# Designing a minibinder against ribosomal protein L12

The target is the 60S ribosomal protein L12 from Euplotidae, a family of ciliates. L12 belongs to the large ribosomal subunit, and the sequence used here may be only one domain of it.

Target sequence: MGGKGKDEPAESKFIYMKVVGGEPVAAATLAPKCGPLGMPPKKVGDDITNATKDWKSIKVPVEVEVVNRQITVRVLPSASSLIQKALGKAPRVRPRDKETHYTHEGNLDFEAIVDIAKQLEHKSMAKTFAGTVKQILGTCNSIGITVDGHSGKDAQALLEKGHWNLPN

The site is mixed. Lysines and arginines (K18, K59, R94, K123, K127) give it a largely positive character, with an acidic spot at E105. Small polar residues line one helix (S78, S80, S81), and greasy patches sit at P61, M125 and I143.

The binder is a 76-residue minibinder that meets this surface with two helices and the loop between them.

Starting binder sequence: SRELRRLLRRVRRFRRRVDRRFDEIRRRFPGDAIDTPEYDREFDAALDRLFELERLEARYAEMRREEERRRRRRGR

Here is the predicted structure of the unmutated complex.
């Protein structure tokens, strides 16, 4: 019997967290975030796992929107997430033995950087495509990934000297 | 705008902190030291800060686009 045919729009509530794509989300991680919103942690975790299946074994940030006890999970891929996906390596696995090591080292072809820049261009800080490429090289430098064998910082310098031709 | 410039300075400061943290981790964990739970924890924490930085950068980009839209509507 709430509003007599007139209801206010439901307000969205958000959870932001990082998950390993396609893998179960620990209940201990979810319970403190789900409790205040009245959502069952198991349902939220299952929805996150399903929504991140295309990011299997990659640590990605996700947004969980809650409206009227309904949830929508969105993957918010970033430069660091897309770099890890382009490397084709398993993301960080925390083995208790030493059988599996999570690596963060690697090298990308410059063309892979261009492809990432195309995916991120619409939300880039930069006004130009070259600027977007430069930002992605900066992220490579931060996490220790080389581009055509160069550090991210060295690759930025090469880009400014015209070593690579950019589309557009 | 003053708000946009303040946000840009915040982004740049945050980027420097993130880069310093990754550099520090690489100095503390040479060679086979990366095969330890301590390294994994430190790297994950730095990666979390990098994700925060990436969100802050996206916020800057959106604020700049909004200012551009306002300027076009005002016309000159």
């Amino acid at each position: 019997m709430g509003g007599k045919g007139k209801d206010e729009p439901a307000e969205s509530k958000f959870i932001y967290m990082k998950v390993v794509g396609g893998e179960p989300v620990a209940a201990a991680t979810l319970a403190p975030k789900c409790g205040p919103l009245g959502m069952p942690p198991k349902k939220v975790g299952d929805d996150i796992t399903n929504a991140t299946k295309d990011w299997k074994s990659i640590k990605v940030p996700v947004e969980v929107e809650v409206v009227n006890r309904q949830i929508t999970v969105r993957v918010l891929p970033s430069a660091s997430s897309l770099i890890q996906k382009a490397l084709g390596k398993a993301p960080r696995v925390r083995p208790r033995d030493k059988e599996t090591h999570y690596t963060h080292e690697g090298n990308l072809d410059f063309e892979a950087i261009v492809d990432i820049a195309k995916q991120l261009e619409h939300k880039s800080m930069a006004k130009t495509f070259a600027g977007t490429v430069k930002q992605i090289l900066g992220t490579c430098n931060s996490i220790g990934i080389t581009v055509d064998g160069h550090s991210g910082k060295d690759a930025q310098a090469l880009l400014e000297k015209g070593h690579w031709n950019l589309p557009n | 705008s003053r708000e946009l410039r303040r946000l840009l300075r915040r982004v740049r400061r945050f980027r420097r902190r993130v880069d310093r943290r990754f550099d520090e981790i690489r100095r503390r964990f040479p060679g086979d030291a990366i095969d330890t739970p301590e390294y994994d924890r430190e790297f994950d924490a730095a990666l979390d800060r990098l994700f925060e930085l990436e969100r802050l950068e996206a916020r800057y980009a959106e604020m700049r686009r909004e200012e551009e839209r306002r300027r076009r509507r005002r016309g000159r």

Every structure and every binding outcome below is a computed prediction, and only experiments could confirm any of them. In each round, mutations are made to the incumbent, the best design so far, and the result is compared with it.

## 1. R59E

R59 sits on helix 2 and has no steady contact with the target. The mutation swaps its positive charge for a negative one.

In the computational model, does R59E tighten or loosen the complex with the target?

Result: Neither; the modelled complex holds about as well as before, and the incumbent stays. E59 also makes no steady contact. Elsewhere, Y39 stops packing on the target's H104 and D40 loses its salt bridge with R92. The likely reason for the tie is that position 59 lies away from the interface.

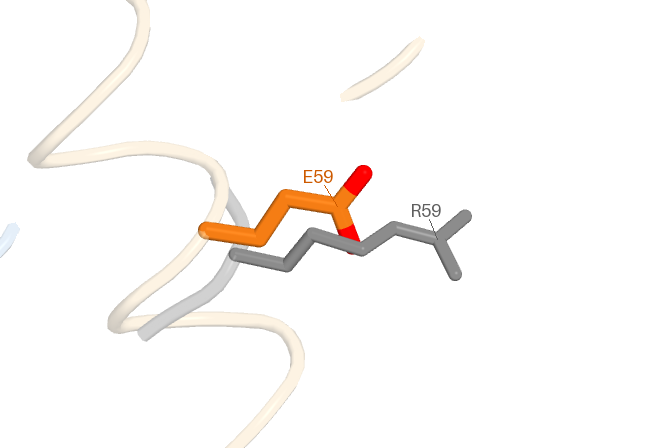
R59E, with the old side chain in gray and the new one in orange; no target residue is close enough to be drawn. These views use one predicted model apiece and draw its polar contacts as dashes; only those that persist from model to model count as bonds in the text.

## 2. R26L

R26, on helix 1, uses its side chain to hydrogen-bond the backbone of the target's S142. Leucine is greasy and cannot make that bond.

What does R26L do to the binder's predicted affinity for the target?

Result: Lowers it, by a wide margin. The incumbent stays. The model no longer settles on a trustworthy bound arrangement, so there are no new contacts to interpret. Losing the polar side chain may contribute, but the cause remains open.

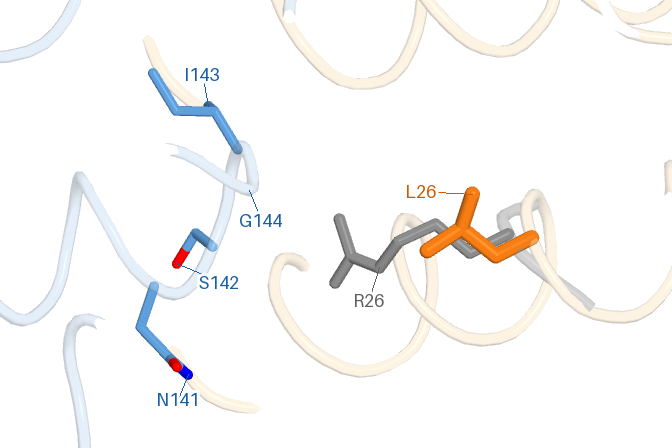
R26L laid onto the earlier design's pose, near target residues N141, S142, I143 and G144.

## 3. R41K and L47H

Both positions are on helix 2. R41 has no steady target contact. L47 only grazes K59, S80 and Q84 on the target.

Can the R41K and L47H variant out-bind the incumbent in the model?

Result: No, it is predicted to fall short, and the incumbent stays. H47 actually gains a hydrogen bond to S80 and packs against it, while K41 still touches nothing steadily. On helix 1, R15 loses its hydrogen bond to S142. The local gains don't explain the poorer prediction, and the two mutations can't be separated.

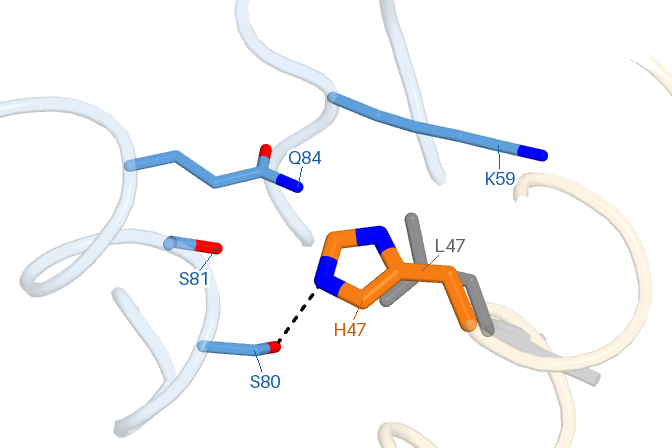
L47H, near target residues K59, S80, S81 and Q84.

## 4. D40S and Y60D

D40, on helix 2, forms salt bridges with the target's R92 and R94, and its backbone also hydrogen-bonds R92. Further along the helix, Y60 packs on M125.

Is the predicted effect of D40S and Y60D on affinity positive, negative, or null?

Result: Negative, and strongly so; the incumbent stays. S40 keeps only a hydrogen bond to R92, and D60 has no steady contact. Y39 also loses its packing on H104, and R64 its packing on K127. The pair probably costs both charge pairing and greasy contact, though nothing here shows which mutation matters more.

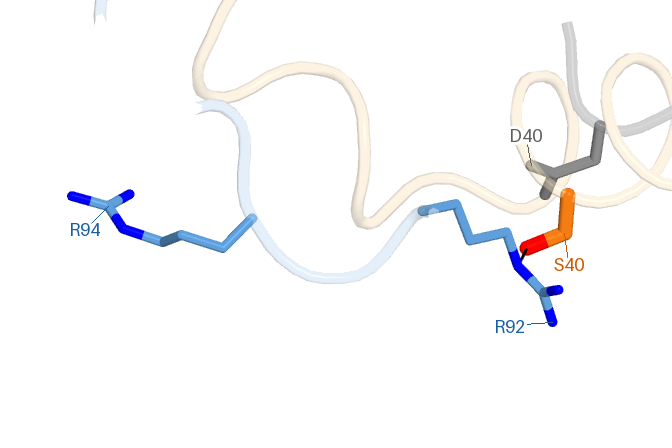
D40S, near target residues R92 and R94.

## 5. F51L

F51 lies on helix 2 and packs on the target's K18, K59 and P61. Leucine is also greasy, but smaller and not aromatic.

F51L: keep or toss, going by predicted binding?

Result: Keep; binding is predicted to improve, and F51L joins the incumbent. L51 packs on the same three residues. Nearby, E52 gains a salt bridge with K18 and E54 now packs on S80. A smaller side chain may let these neighbors engage the target better.

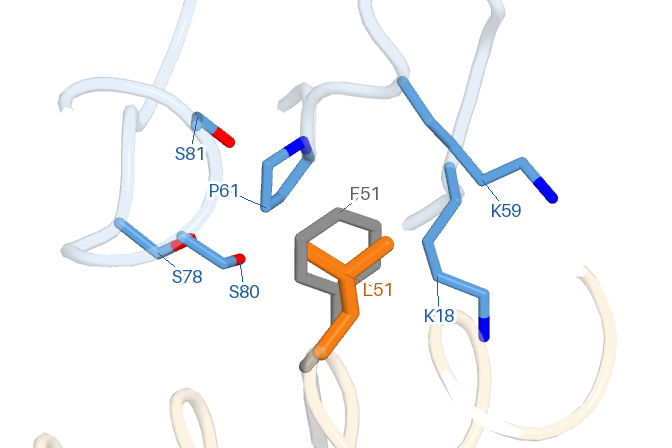
F51L, near target residues K18, K59, P61, S78, S80 and S81.

## 6. F43E

F43, on helix 2, packs on the target's R92 and H104. Glutamate replaces that aromatic ring with a negative charge.

In the computational model, does F43E tighten or loosen the complex with the target?

Result: It loosens the complex considerably, so the incumbent stays. E43 does form a salt bridge with R92, but its contact with H104 is gone. E52 also loses its salt bridge with K18, and E54 its packing on S80. One possible reason is that another negative charge is unwelcome on a helix stretch that already carries D40 and D44.

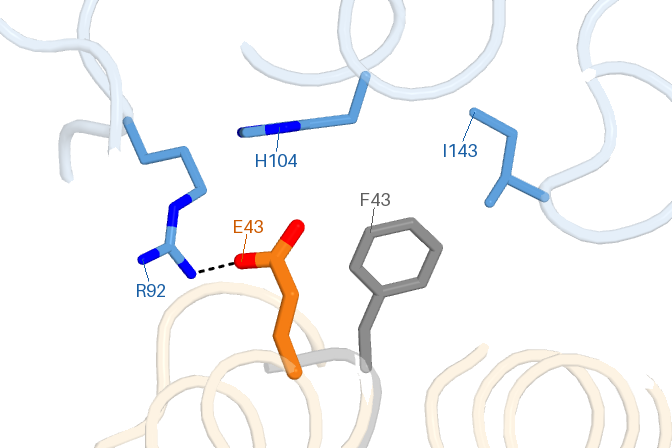
F43E, near target residues R92, H104 and I143.

## 7. E52Q and R64Y

E52 and R64 are both on helix 2. E52 forms a salt bridge with K18. The side chain of R64 hydrogen-bonds the backbone of S124, M125 and A126, and also packs on M125 and K127.

What do E52Q and R64Y do to the binder's predicted affinity for the target?

Result: They lower it, and the incumbent stays. Q52, which has no charge, only grazes K18. Y64 keeps contact with K127 by packing and a hydrogen bond, but loses its hold on the backbone. D40 also gives up its salt bridge with R94. Fewer polar and charged contacts are a plausible reason, with the share of each mutation unknown.

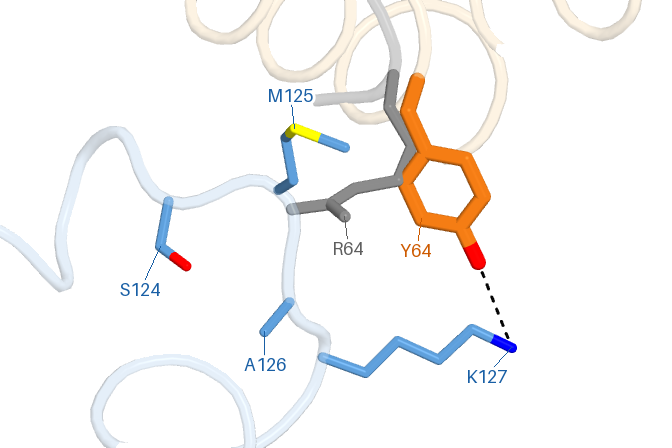
R64Y, near target residues S124, M125, A126 and K127.

## 8. L51A

L51, which arrived in round 5, packs on the target's K18, K59 and P61. Alanine is much smaller.

Can the L51A variant out-bind the incumbent in the model?

Result: No, it is predicted to fall far short, and the incumbent stays. A51 makes only slight contact with K18, and E52 loses its salt bridge with the same lysine. L47 picks up packing on I143. Alanine is probably too small to fill the space between the helix and this patch.

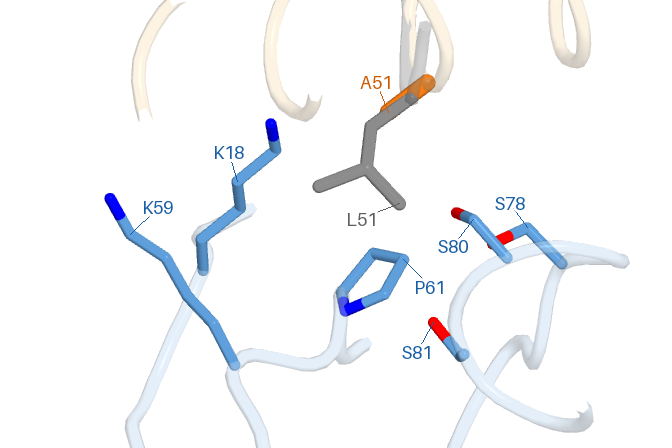
L51A, near target residues K18, K59, P61, S78, S80 and S81.

## 9. D44E

D44, on helix 2, forms a salt bridge with the target's K59. Glutamate carries the same charge on a slightly longer side chain.

Is the predicted effect of D44E on affinity positive, negative, or null?

Result: Null, or close to it; the incumbent stays. E44 makes the same salt bridge with K59. The preserved charge probably matters more here than the extra length.

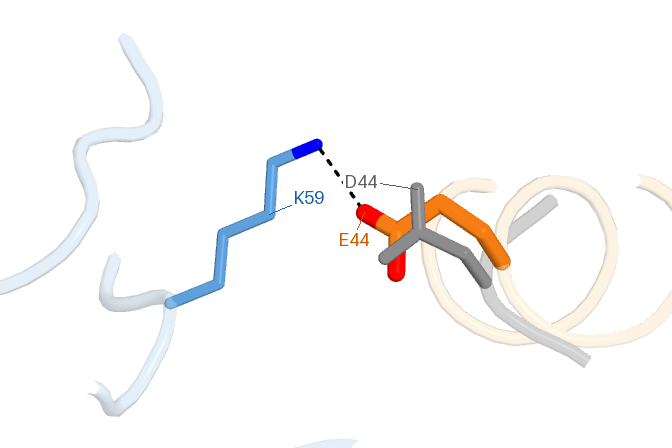
D44E, near target residue K59.

## 10. E54L

E54, on helix 2, hydrogen-bonds S78 and S80, including the backbone of S80, and packs on both serines. Leucine can pack but cannot form those side-chain hydrogen bonds.

E54L: keep or toss, going by predicted binding?

Result: Toss; binding is predicted to be much worse, and the incumbent stays. The model gives no reliable bound arrangement, so the new contacts can't be read. A greasy side chain facing polar serines is a likely mismatch.

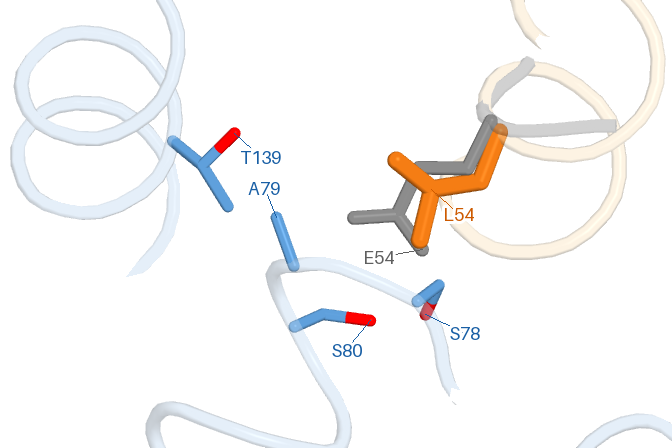
E54L laid onto the earlier design's pose, near target residues S78, A79, S80 and T139.

## 11. I34R and F43R

I34 sits in the loop between the helices, without steady target contact. F43, on helix 2, packs on R92 and H104. Both become arginine.

In the computational model, do I34R and F43R tighten or loosen the complex with the target?

Result: They tighten the complex, and both mutations join the incumbent. R34 hydrogen-bonds the backbone of the target's Y102. R43 has no steady contact in this model, and D40 loses its salt bridge with R94. The new bond from R34 may help, but the pair was tested together, so neither mutation can claim the gain.

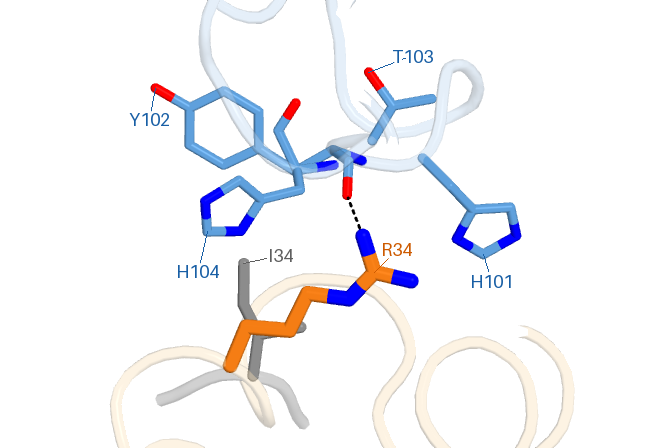
I34R, near target residues H101, Y102, T103 and H104.

## 12. R26F and E66A

R26, on helix 1, still hydrogen-bonds the backbone of S142. E66, on helix 2, has no steady target contact.

What do R26F and E66A do to the binder's predicted affinity for the target?

Result: They raise it, and both join the incumbent. F26 packs on I143 and G144, while A66 touches nothing steadily. D48 gains a salt bridge with K18, and R15 loses its hydrogen bond to S142. Aromatic packing on I143 may make up for the lost polar contacts, although E66A could also contribute.

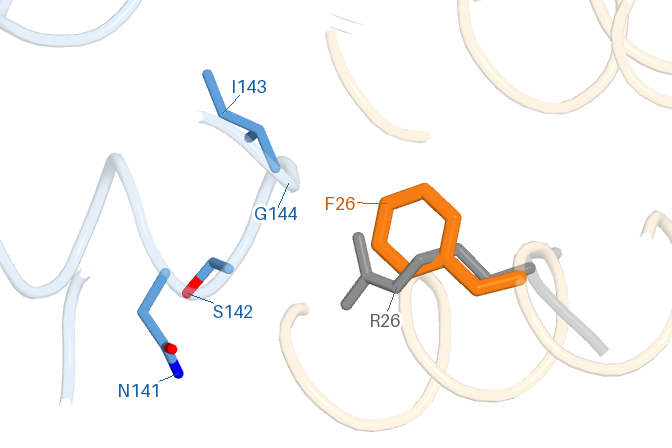
R26F, near target residues N141, S142, I143 and G144.

## 13. R65Q

The side chain of R65, on helix 2, hydrogen-bonds the backbone of H122 and S124. Glutamine is shorter and uncharged, but still polar.

Can the R65Q variant out-bind the incumbent in the model?

Result: No, it is predicted to tie, roughly, and the incumbent stays. Q65 keeps the bond to H122 and loses the one to S124. A61 now packs on K123, while D35 loses its salt bridge with R94. Polarity alone may be enough to hold this edge.

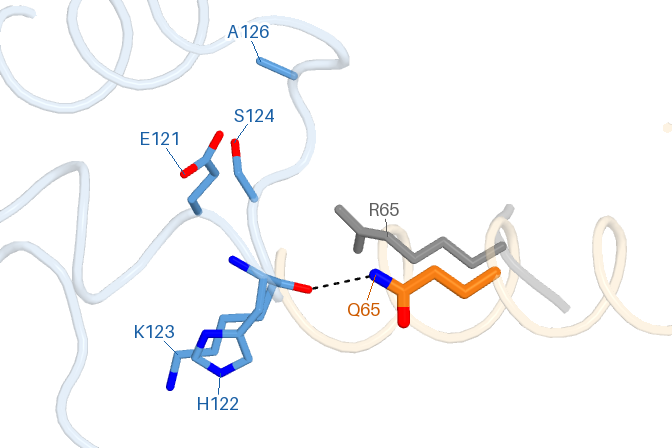
R65Q, near target residues E121, H122, K123, S124 and A126.

## 14. A61G

A61, on helix 2, lightly touches the target's K123, S124 and M125. Glycine removes its small side chain.

Is the predicted effect of A61G on affinity positive, negative, or null?

Result: Null, near enough, and the incumbent stays. G61 keeps the same light contacts. Nearby, R64 gains a hydrogen bond to the backbone of A126, and R65 both bonds the backbone of K123 and packs on it. So little side chain is removed that a small effect is unsurprising.

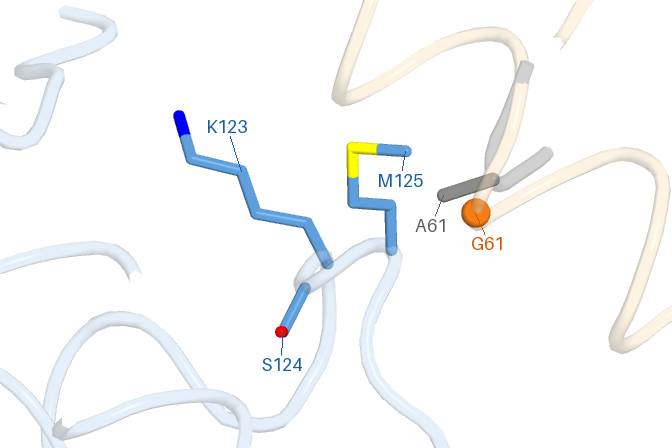
A61G, near target residues K123, S124 and M125.

## 15. F22Q and R43Y

F22, on helix 1, packs on S142 and I143. In the current incumbent, R43 on helix 2 packs on E105 and forms a salt bridge with it.

F22Q and R43Y: keep or toss, going by predicted binding?

Result: Toss; binding is predicted to worsen, and the incumbent stays. Q22 packs only on S142. Y43 still packs on E105 and hydrogen-bonds the backbone of I143, but the salt bridge is gone. Lost greasy contact and lost charge pairing are both plausible reasons, and the round can't separate them.

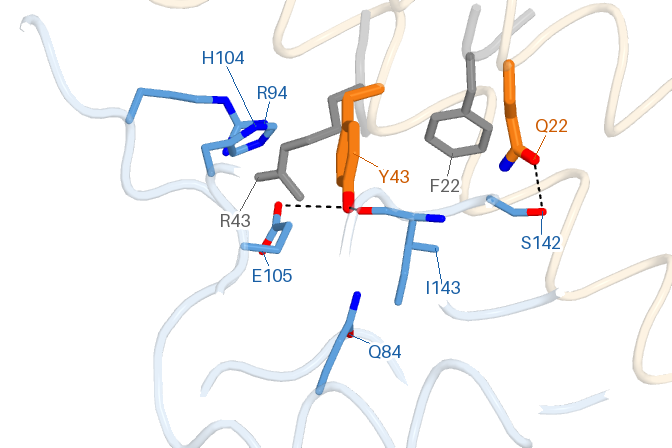
R43Y and F22Q, near target residues Q84, R94, H104, E105, S142 and I143.

## The final design

The best design is the incumbent from round 12, which carries F51L, I34R, F43R, R26F and E66A. It is predicted to bind far better than the starting design.

Final binder sequence: SRELRRLLRRVRRFRRRVDRRFDEIFRRFPGDARDTPEYDRERDAALDRLLELERLEARYAEMRRAEERRRRRRGR

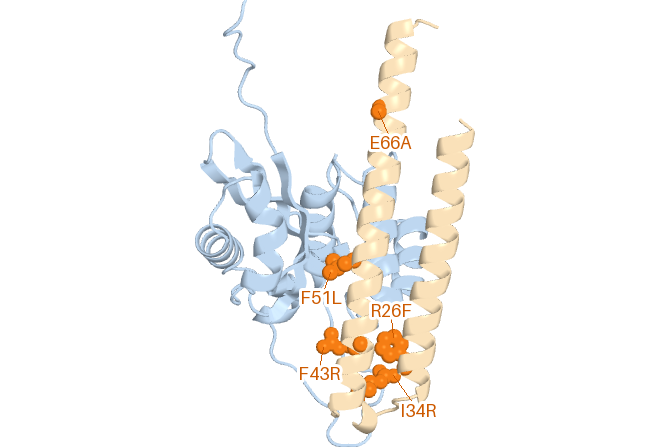
The whole final complex, with the target in pale blue, the binder in pale orange and the side chains that differ from the start as orange spheres.

## What this target wants from a binder

The predictions favor a helix 2 that matches the target's chemistry patch by patch. Position 51 wants a mid-sized greasy side chain against K18, K59 and P61: leucine beats phenylalanine, and alanine is much too small. Position 54 wants glutamate for the serines at 78 and 80, not leucine. Position 44 wants a negative charge for K59, and either acid serves.

Other lessons are less certain because mutations came together. Acids at 40 and 52, arginine at 64 and tyrosine at 60 look worth keeping. Arginine at 43, beside E105, appears in the best design, while glutamate there is predicted to be much worse. On helix 1, phenylalanine suits position 26 in the best design, where leucine failed in an earlier background, and phenylalanine at 22 also looks useful beside I143.

Positions 59, 61 and 65 tolerate the changes tried. The main things to avoid are shrinking the greasy contact at 51, putting grease against the serines, and adding negative charge at 43. A new local contact is also no guarantee: L47H and F43E each gain one, yet the designs carrying them are predicted to bind less well.